# Substitutions in a nanobody designed against a bacterial nitrogen regulatory protein

Target, bacterial nitrogen regulatory protein: MPVTDLVTPHAVIPALKVVGKKQALQELAEKAAELTGQNERAVLEVLMQRERLGSTAVGNGIAIPHGKLPKLDKLFGLFARLGRPIDFEALDNQPVDLVFLLLAPEGAGADHLKALARVARLLREPAVAKKLRESEDAEALYAVLTAPAA

Starting nanobody (numbered sequentially): QVQLVESGGGSVQAGGSLRLSCAASGNIFRLFVFGWFRQAPGKEREGVAALNRLFAEKYYADSVKGRFTVSLDNAKNTVYLQMNSLKPEDTALYYCAAAEEVIDDGVLDASEYDYWGQGTQVTVSA

This is the structural model for those sequences.
């Protein structure tokens, strides 16, 4: 199960309404803070710090914003489908409509990198991205994210 | 198609500096890891430096730490290797490589890379 250990049904947003990259990160940080008990400003800060090093877009309308937090106990994933695609400064110049936020404990080390790699591999599969874009609601999105590999 | 073209090689005396460039073109949005490798005559190809674009992390072989710096210019789709304090043992054919896989271990292992340039010669004289 590629990402079942990272995301829960409550951490899936089927239609996030935002108009730009900064607002998207702000909304995601707010939701992640709510679900993890973390400080919202701290979450946003680590996401923005990572984006300043270069876009976390991985192409084909997909982005994986991520960061490490000192007070987080375990890896945390949050998936959002955007109501409209936004400019995420992607190298392929495609606007982003699928976002998977990943937060890790500061001491996660290799586990953080392995989780990022699993998420990237999953979302870059065209069949998976198509199903995510065609899903009706949060329950359907969650089922696609957690489906066994075919 | 992905194409990698190295440039910036040449001859320099020990203690000198060179900057290698690797221009990437084609369907490059799939490339998450860029690496520099080198092969001296009679030796195995070895990893020198690498950059993981998704994780924003840089990796260096022990033999070049503190002397070489890898960087990426996203606007130009160009990877650089700044080589300072060059030594005769740095003499080699230098290759740029790129990988589609999001490599999290063995980043300086040539077998992890999908695309390769033709190489640029660096010669360091005593």
């Amino acid at each position: 199960m590629p990402v079942t250990d990272l995301v829960t049904p409550h951490a899936v947003i089927p239609a996030l309404k935002v108009v730009g990259k900064k607002q998207a990160l702000q909304e995601l940080a707010e939701k992640a803070a709510e679900l993890t008990g973390q400080n919202e400003r701290a979450v946003l800060e680590v996401l923005m710090q990572r984006e300043r090093l270069g876009s976390t877009a991985v192409g084909n309308g997909i982005a994986i914003p991520h960061g490490k937090l000192p007070k987080l106990d375990k890896l945390f994933g949050l998936f959002a489908r955007l109501g409209r695609p936004i400019d995420f400064e992607a190298l392929d110049n495609q606007p982003v409509d699928l976002v998977f936020l990943l937060l890790a404990p500061e001491g996660a080390g290799a586990d953080h990198l392995k989780a990022l790699a699993r998420v990237a591999r999953l979302l870059r599969e065209p069949a998976v991205a198509k199903k995510l874009r065609e899903s009706e609601d949060a329950e359907a999105l969650y089922a696609v994210l957690t489906a066994p590999a075919a | 198609q992905v194409q990698l073209v190295e440039s910036g090689g040449g001859s320099v005396q020990a203690g000198g500096s060179l900057r290698l460039s690797c221009a990437a073109s084609g369907n490059i949005f799939r490339l998450f890891v860029f690496g520099w490798f080198r092969q001296a005559p009679g030796k195995e190809r070895e990893g020198v430096a690498a950059l993981n674009r998704l994780f924003a992390e840089k990796y260096y072989a022990d033999s070049v730490k503190g002397r070489f710096t890898v960087s990426l210019d996203n606007a130009k789709n160009t990877v650089y290797l700044q080589m300072n304090s060059l030594k005769p043992e740095d003499t080699a054919l230098y290759y740029c490589a790129a990988a589609e896989e999001v490599i999290d271990d063995g980043v300086l292992d040539a077998s992890e890379y999908d695309y390769w340039g033709q190489g640029t010669q660096v010669t360091v004289s005593a």

None of these binders was made or assayed; all structures and binding effects were predicted.

## Trial 1: p.Ile103Leu

Variant p.Ile103Leu had higher predicted target affinity than the starting design, the initial reference. Neither side chain at this CDR3 position held a steady target contact, and binder framework residue Asn74 lost its packing against target Leu91. The contacts did not explain the gain. The variant became the reference.

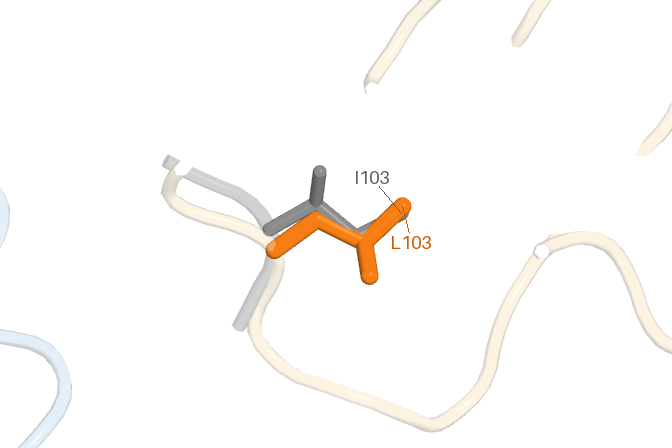
Close-up of p.Ile103Leu, with the old side chain gray and the new one orange; target residues, blue in these views, are too distant to appear. The close-ups each come from a single predicted structure, whose polar contacts are dashed; the discussion ignores those that don't recur across predictions.

## Trial 2: p.Ala56Gly

Modelling p.Ala56Gly suggested poorer binding to the target. The CDR2 alanine had rested against target helix residues Arg50 and Leu53, whereas glycine made no lasting contact. Binder Leu54 newly reached target Thr56, but this apparently did not offset the missing methyl group or the added backbone flexibility. The reference was retained.

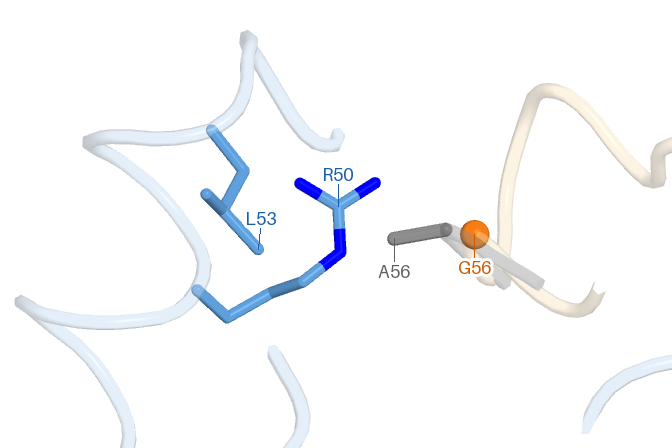
Close-up of p.Ala56Gly with target Arg50 and Leu53.

## Trial 3: p.Arg53Gln

For p.Arg53Gln, the prediction was that binding deteriorated. This CDR2 residue kept its backbone hydrogen bond to target Arg50 but stopped packing against target Leu91, and binder Ala56 lost target Leu53. Arginine's long aliphatic stem may have offered nonpolar contact beyond glutamine's reach. The substitution was discarded.

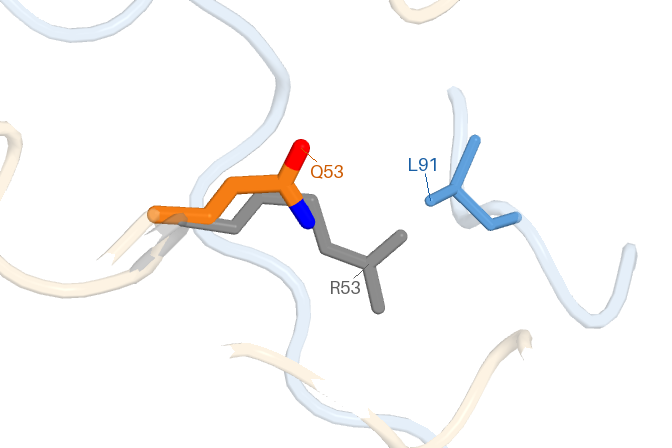
Close-up of p.Arg53Gln with target Leu91.

## Trial 4: p.Asp104Leu

Computed binding strength for the p.Asp104Leu variant seemed level with the reference. In CDR3, aspartate had contacted target Leu113, Lys114 and Ala117 and formed a salt bridge with target Arg121; leucine kept only Leu113 and Lys114. Binder Leu54 exchanged target Val58 for Leu116, and binder Asn74 regained target Leu91. The salt bridge thus appeared dispensable or compensated. The reference was unchanged.

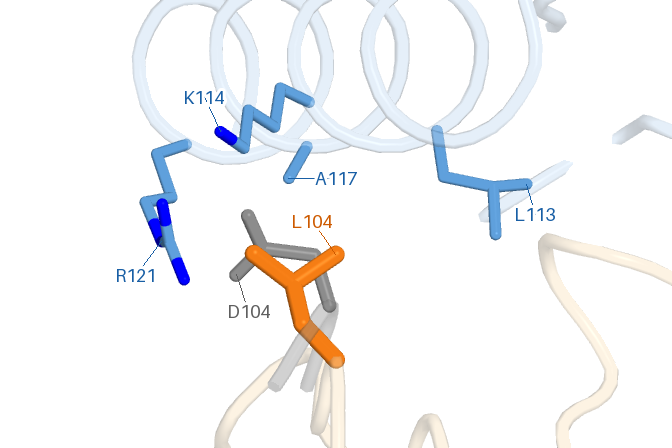
Close-up of p.Asp104Leu with target Leu113, Lys114, Ala117 and Arg121.

## Trial 5: p.Leu54Arg

The p.Leu54Arg variant was predicted to engage the target far less strongly than the reference did. The CDR2 leucine had packed against target Val58 while its backbone hydrogen-bonded to target Arg50 and His66. With arginine, the binder could not be placed reliably. A long, charged side chain probably suited this partly nonpolar site poorly, and it was not kept.

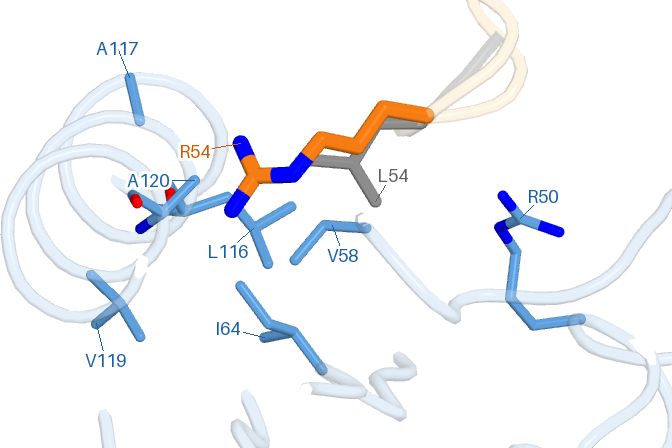
Close-up of p.Leu54Arg, laid onto the earlier design's pose, with target residues including Arg50, Val58, Ile64 and Leu116.

## Trial 6: p.Ala56Pro

Compared with the reference, the binder carrying p.Ala56Pro showed a loss of predicted affinity. Proline did not maintain alanine's contacts with target Arg50 and Leu53, and binder Asp104 lost target Leu113. Its ring restricts the backbone and removes the amide hydrogen, which may have reshaped CDR2. Alanine was retained.

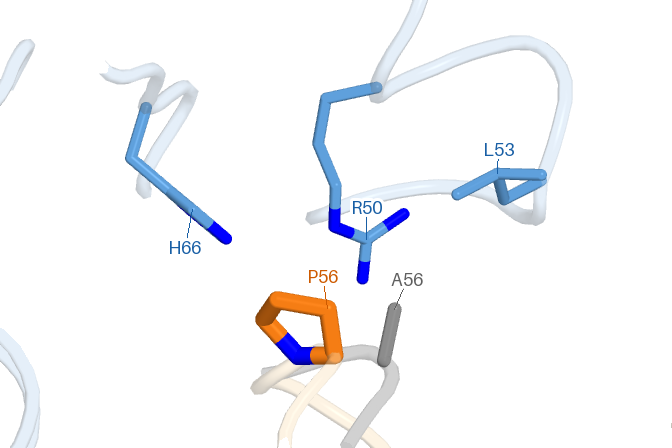
Close-up of p.Ala56Pro with target Arg50, Leu53 and His66.

## Trial 7: p.Glu57Tyr and p.Val102Glu

The variant combining p.Glu57Tyr and p.Val102Glu had lower predicted affinity than the reference. Glu57 in CDR2 had only grazed target Leu113, while Val102 in CDR3 had packed against target Ala117 and made a backbone hydrogen bond to target Arg121. The variant's binding mode was uncertain. A carboxylate beside Ala117 was a plausible liability, although the two effects could not be separated. Neither substitution was kept.

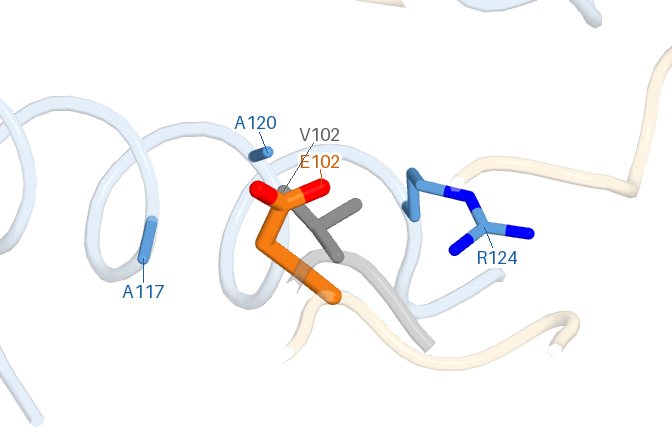
Close-up of p.Val102Glu with target Ala117, Ala120 and Arg124.

## Trial 8: p.Leu54Glu

Modelling p.Leu54Glu suggested much poorer binding. Leucine had anchored CDR2 at target Arg50, Val58 and His66, but glutamate yielded no dependable complex. Since both charges fared badly, this site probably required a hydrophobic side chain, despite the nearby target arginine. The reference stood.

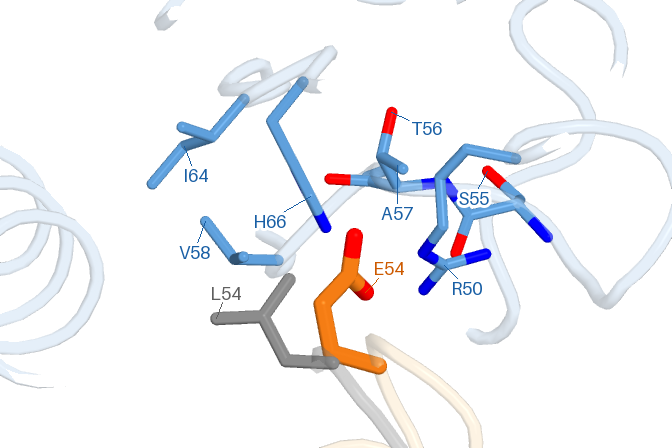
Close-up of p.Leu54Glu, laid onto the earlier design's pose, with target residues including Arg50, Thr56, Val58 and His66.

## Trial 9: p.Phe32Asp and p.Phe55Tyr

For p.Phe32Asp with p.Phe55Tyr, the prediction was that binding worsened. Phe32 in CDR1 had lain against target Val58 and Arg124, and Phe55 in CDR2 against target Leu113, Leu116 and Ala117. The variant's orientation was unresolved. Both substitutions brought polar groups to largely nonpolar contacts, so either could have been responsible. Both were discarded.

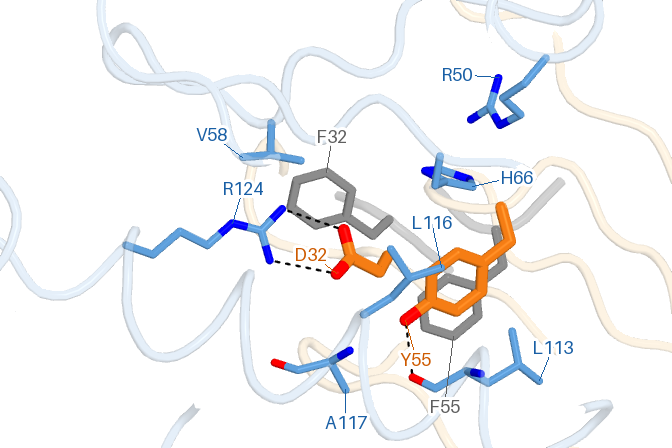
Close-up of p.Phe32Asp and p.Phe55Tyr with target residues including Val58, Leu113, Leu116 and Arg124.

## Trial 10: p.Phe29Tyr and p.Phe55Ala

Computed binding strength for p.Phe29Tyr with p.Phe55Ala seemed far higher than for the reference. Tyr29 in CDR1 preserved phenylalanine's packing against target loop residues Leu91 and Asp92. Ala55 gave up the ring's contacts, merely brushing target Arg50, His66, Leu113 and Leu116, while binder Leu54 gained target Thr56. Less bulk may have let CDR2 settle better, or the tyrosine hydroxyl may have suited the polar surroundings of Asp92; neither substitution was tried alone. This variant became the reference.

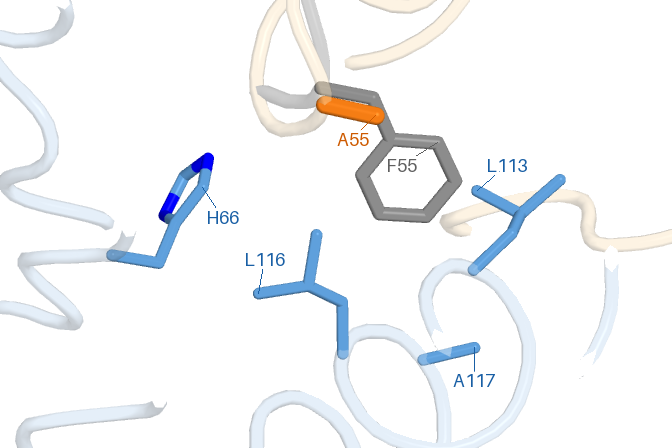
Close-up of p.Phe55Ala with target His66, Leu113, Leu116 and Ala117.

## Trial 11: p.Tyr29Leu and p.Asp104Glu

The variant with p.Tyr29Leu and p.Asp104Glu was predicted to engage the target less strongly than the reference did. Leu29 still contacted target Leu91 and Asp92, but Glu104 kept only target Lys114, losing Leu113 and Ala117. Binder Leu54 also lost target Thr56. Either the missing aromatic ring or the longer acid could have loosened the fit. The pair was discarded.

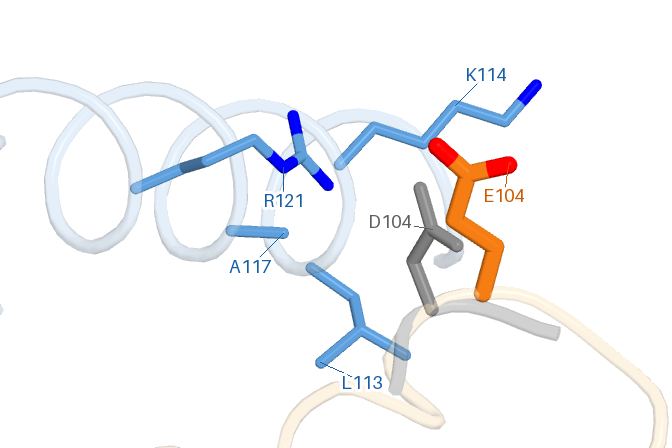
Close-up of p.Asp104Glu with target Leu113, Lys114, Ala117 and Arg121.

## Trial 12: p.Leu54Ile

Compared with the reference, the binder carrying p.Leu54Ile showed a loss of predicted affinity. Isoleucine preserved the backbone hydrogen bonds to target Arg50 and His66 and the packing against target Val58, but missed target Thr56. Shape therefore seemed to matter alongside hydrophobicity, with branching nearer the backbone fitting less well. Leucine was retained.

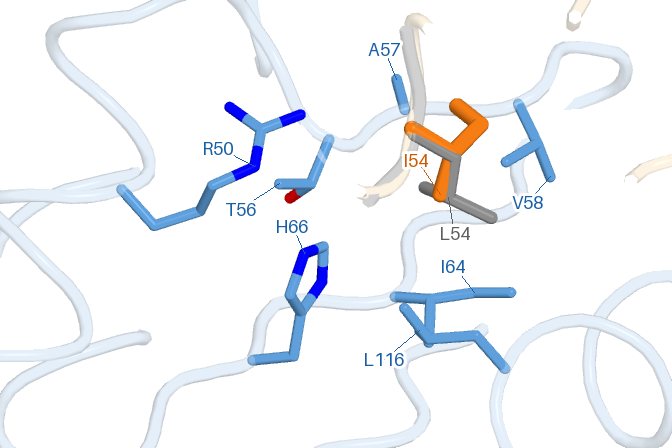
Close-up of p.Leu54Ile with target residues including Arg50, Thr56, Val58 and His66.

## Trial 13: p.Asn52His

Variant p.Asn52His had higher predicted affinity than the reference. The CDR2 asparagine had scarcely reached target Leu113, whereas the larger histidine ring packed against it. Binder Val102 also gained target Ala120. This packing apparently outweighed the loss of binder Glu100's backbone hydrogen bond to target Arg124 and binder Asp104's contact with Leu113. The variant became the reference.

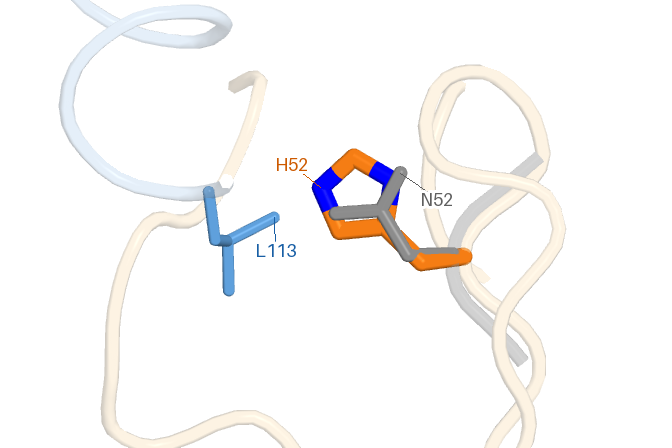
Close-up of p.Asn52His with target Leu113.

## Trial 14: p.Val102Ile and p.Asp104Thr

Modelling p.Val102Ile with p.Asp104Thr suggested essentially unchanged binding. Ile102 kept target Ala117 and the backbone hydrogen bond to target Arg121, but lost target Ala120. Thr104 kept target Lys114, traded Ala117 for Leu113 and lacked the Arg121 salt bridge, again suggesting that this bridge was optional. Binder Leu54 stopped packing against target His66. The reference was retained.

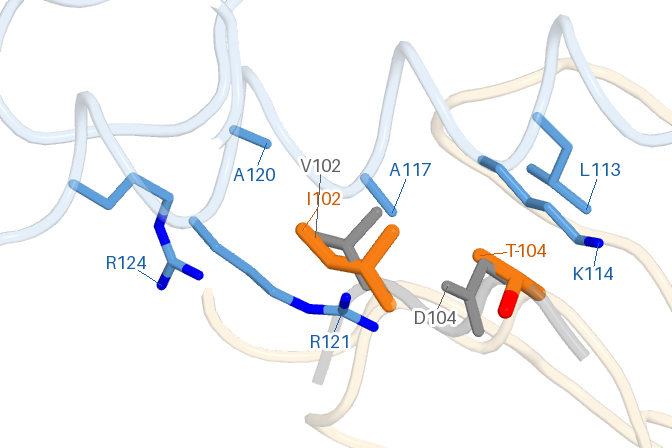
Close-up of p.Val102Ile and p.Asp104Thr with target residues including Lys114, Ala117, Ala120 and Arg121.

## Trial 15: p.Phe32Glu and p.Ala56Gln

For p.Phe32Glu with p.Ala56Gln, the prediction was that binding deteriorated. Glu32 replaced aromatic packing against target Val58 and Arg124 with a salt bridge to Arg124. Gln56 preserved contact with target Arg50 and Leu53, while binder Val102 lost target Ala120. The ion pair may have been a poor substitute for the ring, although a glutamine effect could not be excluded. Neither substitution was kept.

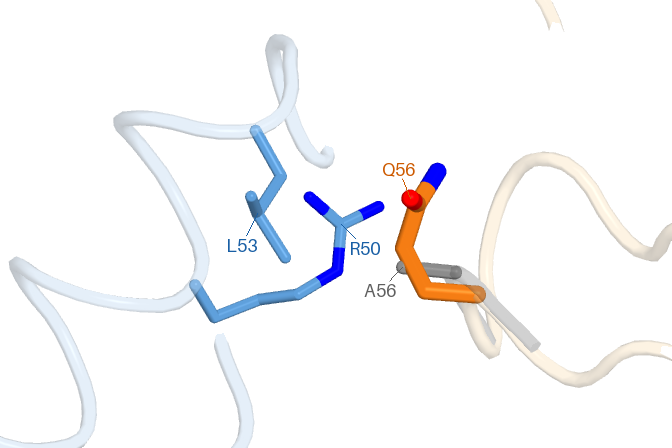
Close-up of p.Ala56Gln with target Arg50 and Leu53.

## Trial 16: p.Ala56Gly

Computed binding strength for p.Ala56Gly seemed level with the current reference. Glycine kept only marginal contact with target Arg50 and Leu53, and binder Leu54 no longer packed against target His66. The same substitution had been unfavorable in trial 2, so the methyl group's value probably depended on its surroundings, which now included binder His52 and Ala55. Alanine was retained.

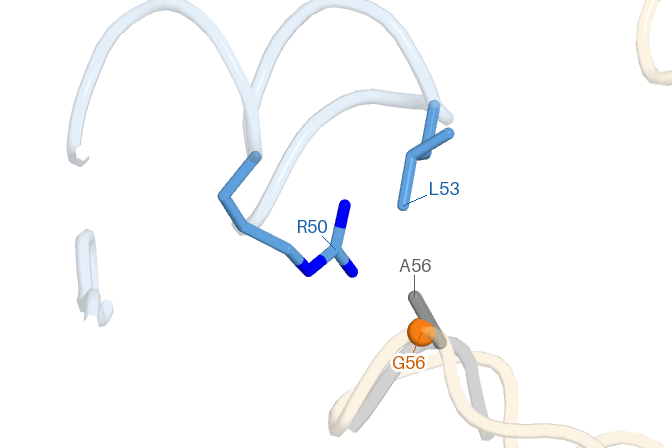
Close-up of p.Ala56Gly with target Arg50 and Leu53.

## Trial 17: p.Asp105Glu

The p.Asp105Glu variant was predicted to engage the target about as strongly as the reference did. Neither acid at this CDR3 position made a persistent target contact, although binder Asp104 regained target Leu113. A conservative change away from the interface plausibly mattered little, and it was not adopted.

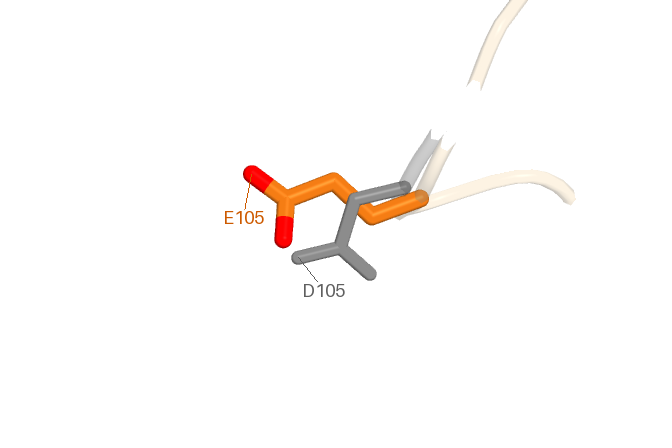
Close-up of p.Asp105Glu, with no target residue near enough to be drawn.

## Trial 18: p.Tyr59Gln and p.Leu103Glu

Compared with the reference, the binder carrying p.Tyr59Gln and p.Leu103Glu showed a large loss of predicted affinity. Tyr59 in CDR2 had lightly touched target Leu113, and Leu103 had skimmed target Leu113 and Arg121; neither replacement held a contact. Binder Val102 lost target Ala117 and Ala120, and binder Asp104 lost Ala117. One or both original residues may therefore have supported CDR3 against the target helix. The pair was discarded.

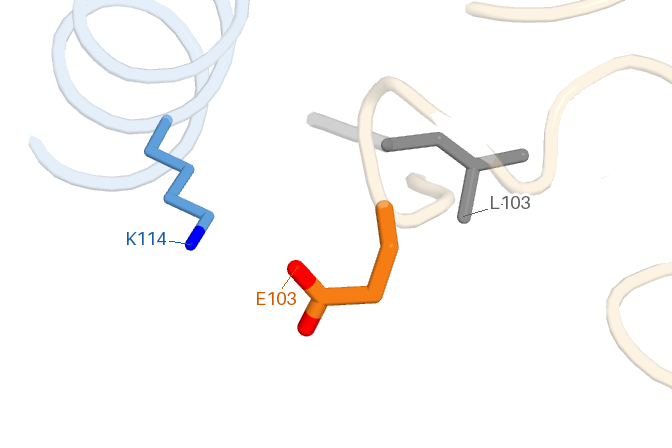
Close-up of p.Leu103Glu, with the old binder laid onto the new pose, showing target Lys114.

## Final design

The best design, from trial 13, carried p.Phe29Tyr, p.Asn52His, p.Phe55Ala and p.Ile103Leu. It was predicted to bind far better than the starting nanobody, through a confidently modelled interface.

Final sequence: QVQLVESGGGSVQAGGSLRLSCAASGNIYRLFVFGWFRQAPGKEREGVAALHRLAAEKYYADSVKGRFTVSLDNAKNTVYLQMNSLKPEDTALYYCAAAEEVLDDGVLDASEYDYWGQGTQVTVSA

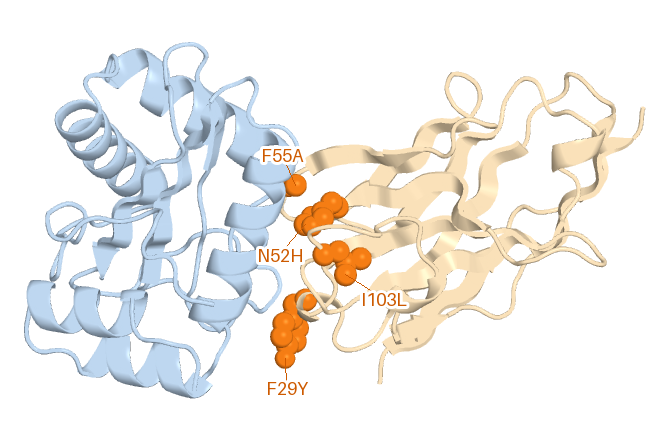
The whole final complex, with the target pale blue, the binder pale orange and side chains differing from the start as orange spheres.

## What the predictions favored

In CDR2, the predictions favored leucine at binder position 54, packed against target Val58 and His66, with backbone hydrogen bonds to target Arg50 and His66. Around it, they favored the long Arg53, histidine at 52 against target Leu113, and alanine at 56 against target Arg50 and Leu53. Binder Glu57 paired with target Lys68 in the final model.

In CDR1, the favored designs had aromatic residues at 32, against target Val58 and Arg124, and at 29, against target Leu91 and Asp92. Tyr29 and the small Ala55 were supported only as a pair. In CDR3, they had a compact hydrophobic residue at 102 against target Ala117 and Ala120, with leucine at 103. Binder Glu101 and Asp104 formed salt bridges with target Arg121, although position 104 also tolerated uncharged residues.

The predictions argued most clearly against charge at binder position 54, and also against isoleucine there, glutamine at 53 and proline at 56. Acids at 32, 102 and 103 were disfavored too, though only in paired substitutions. Despite the target's many basic residues, well-fitted nonpolar packing was favored over added negative charge.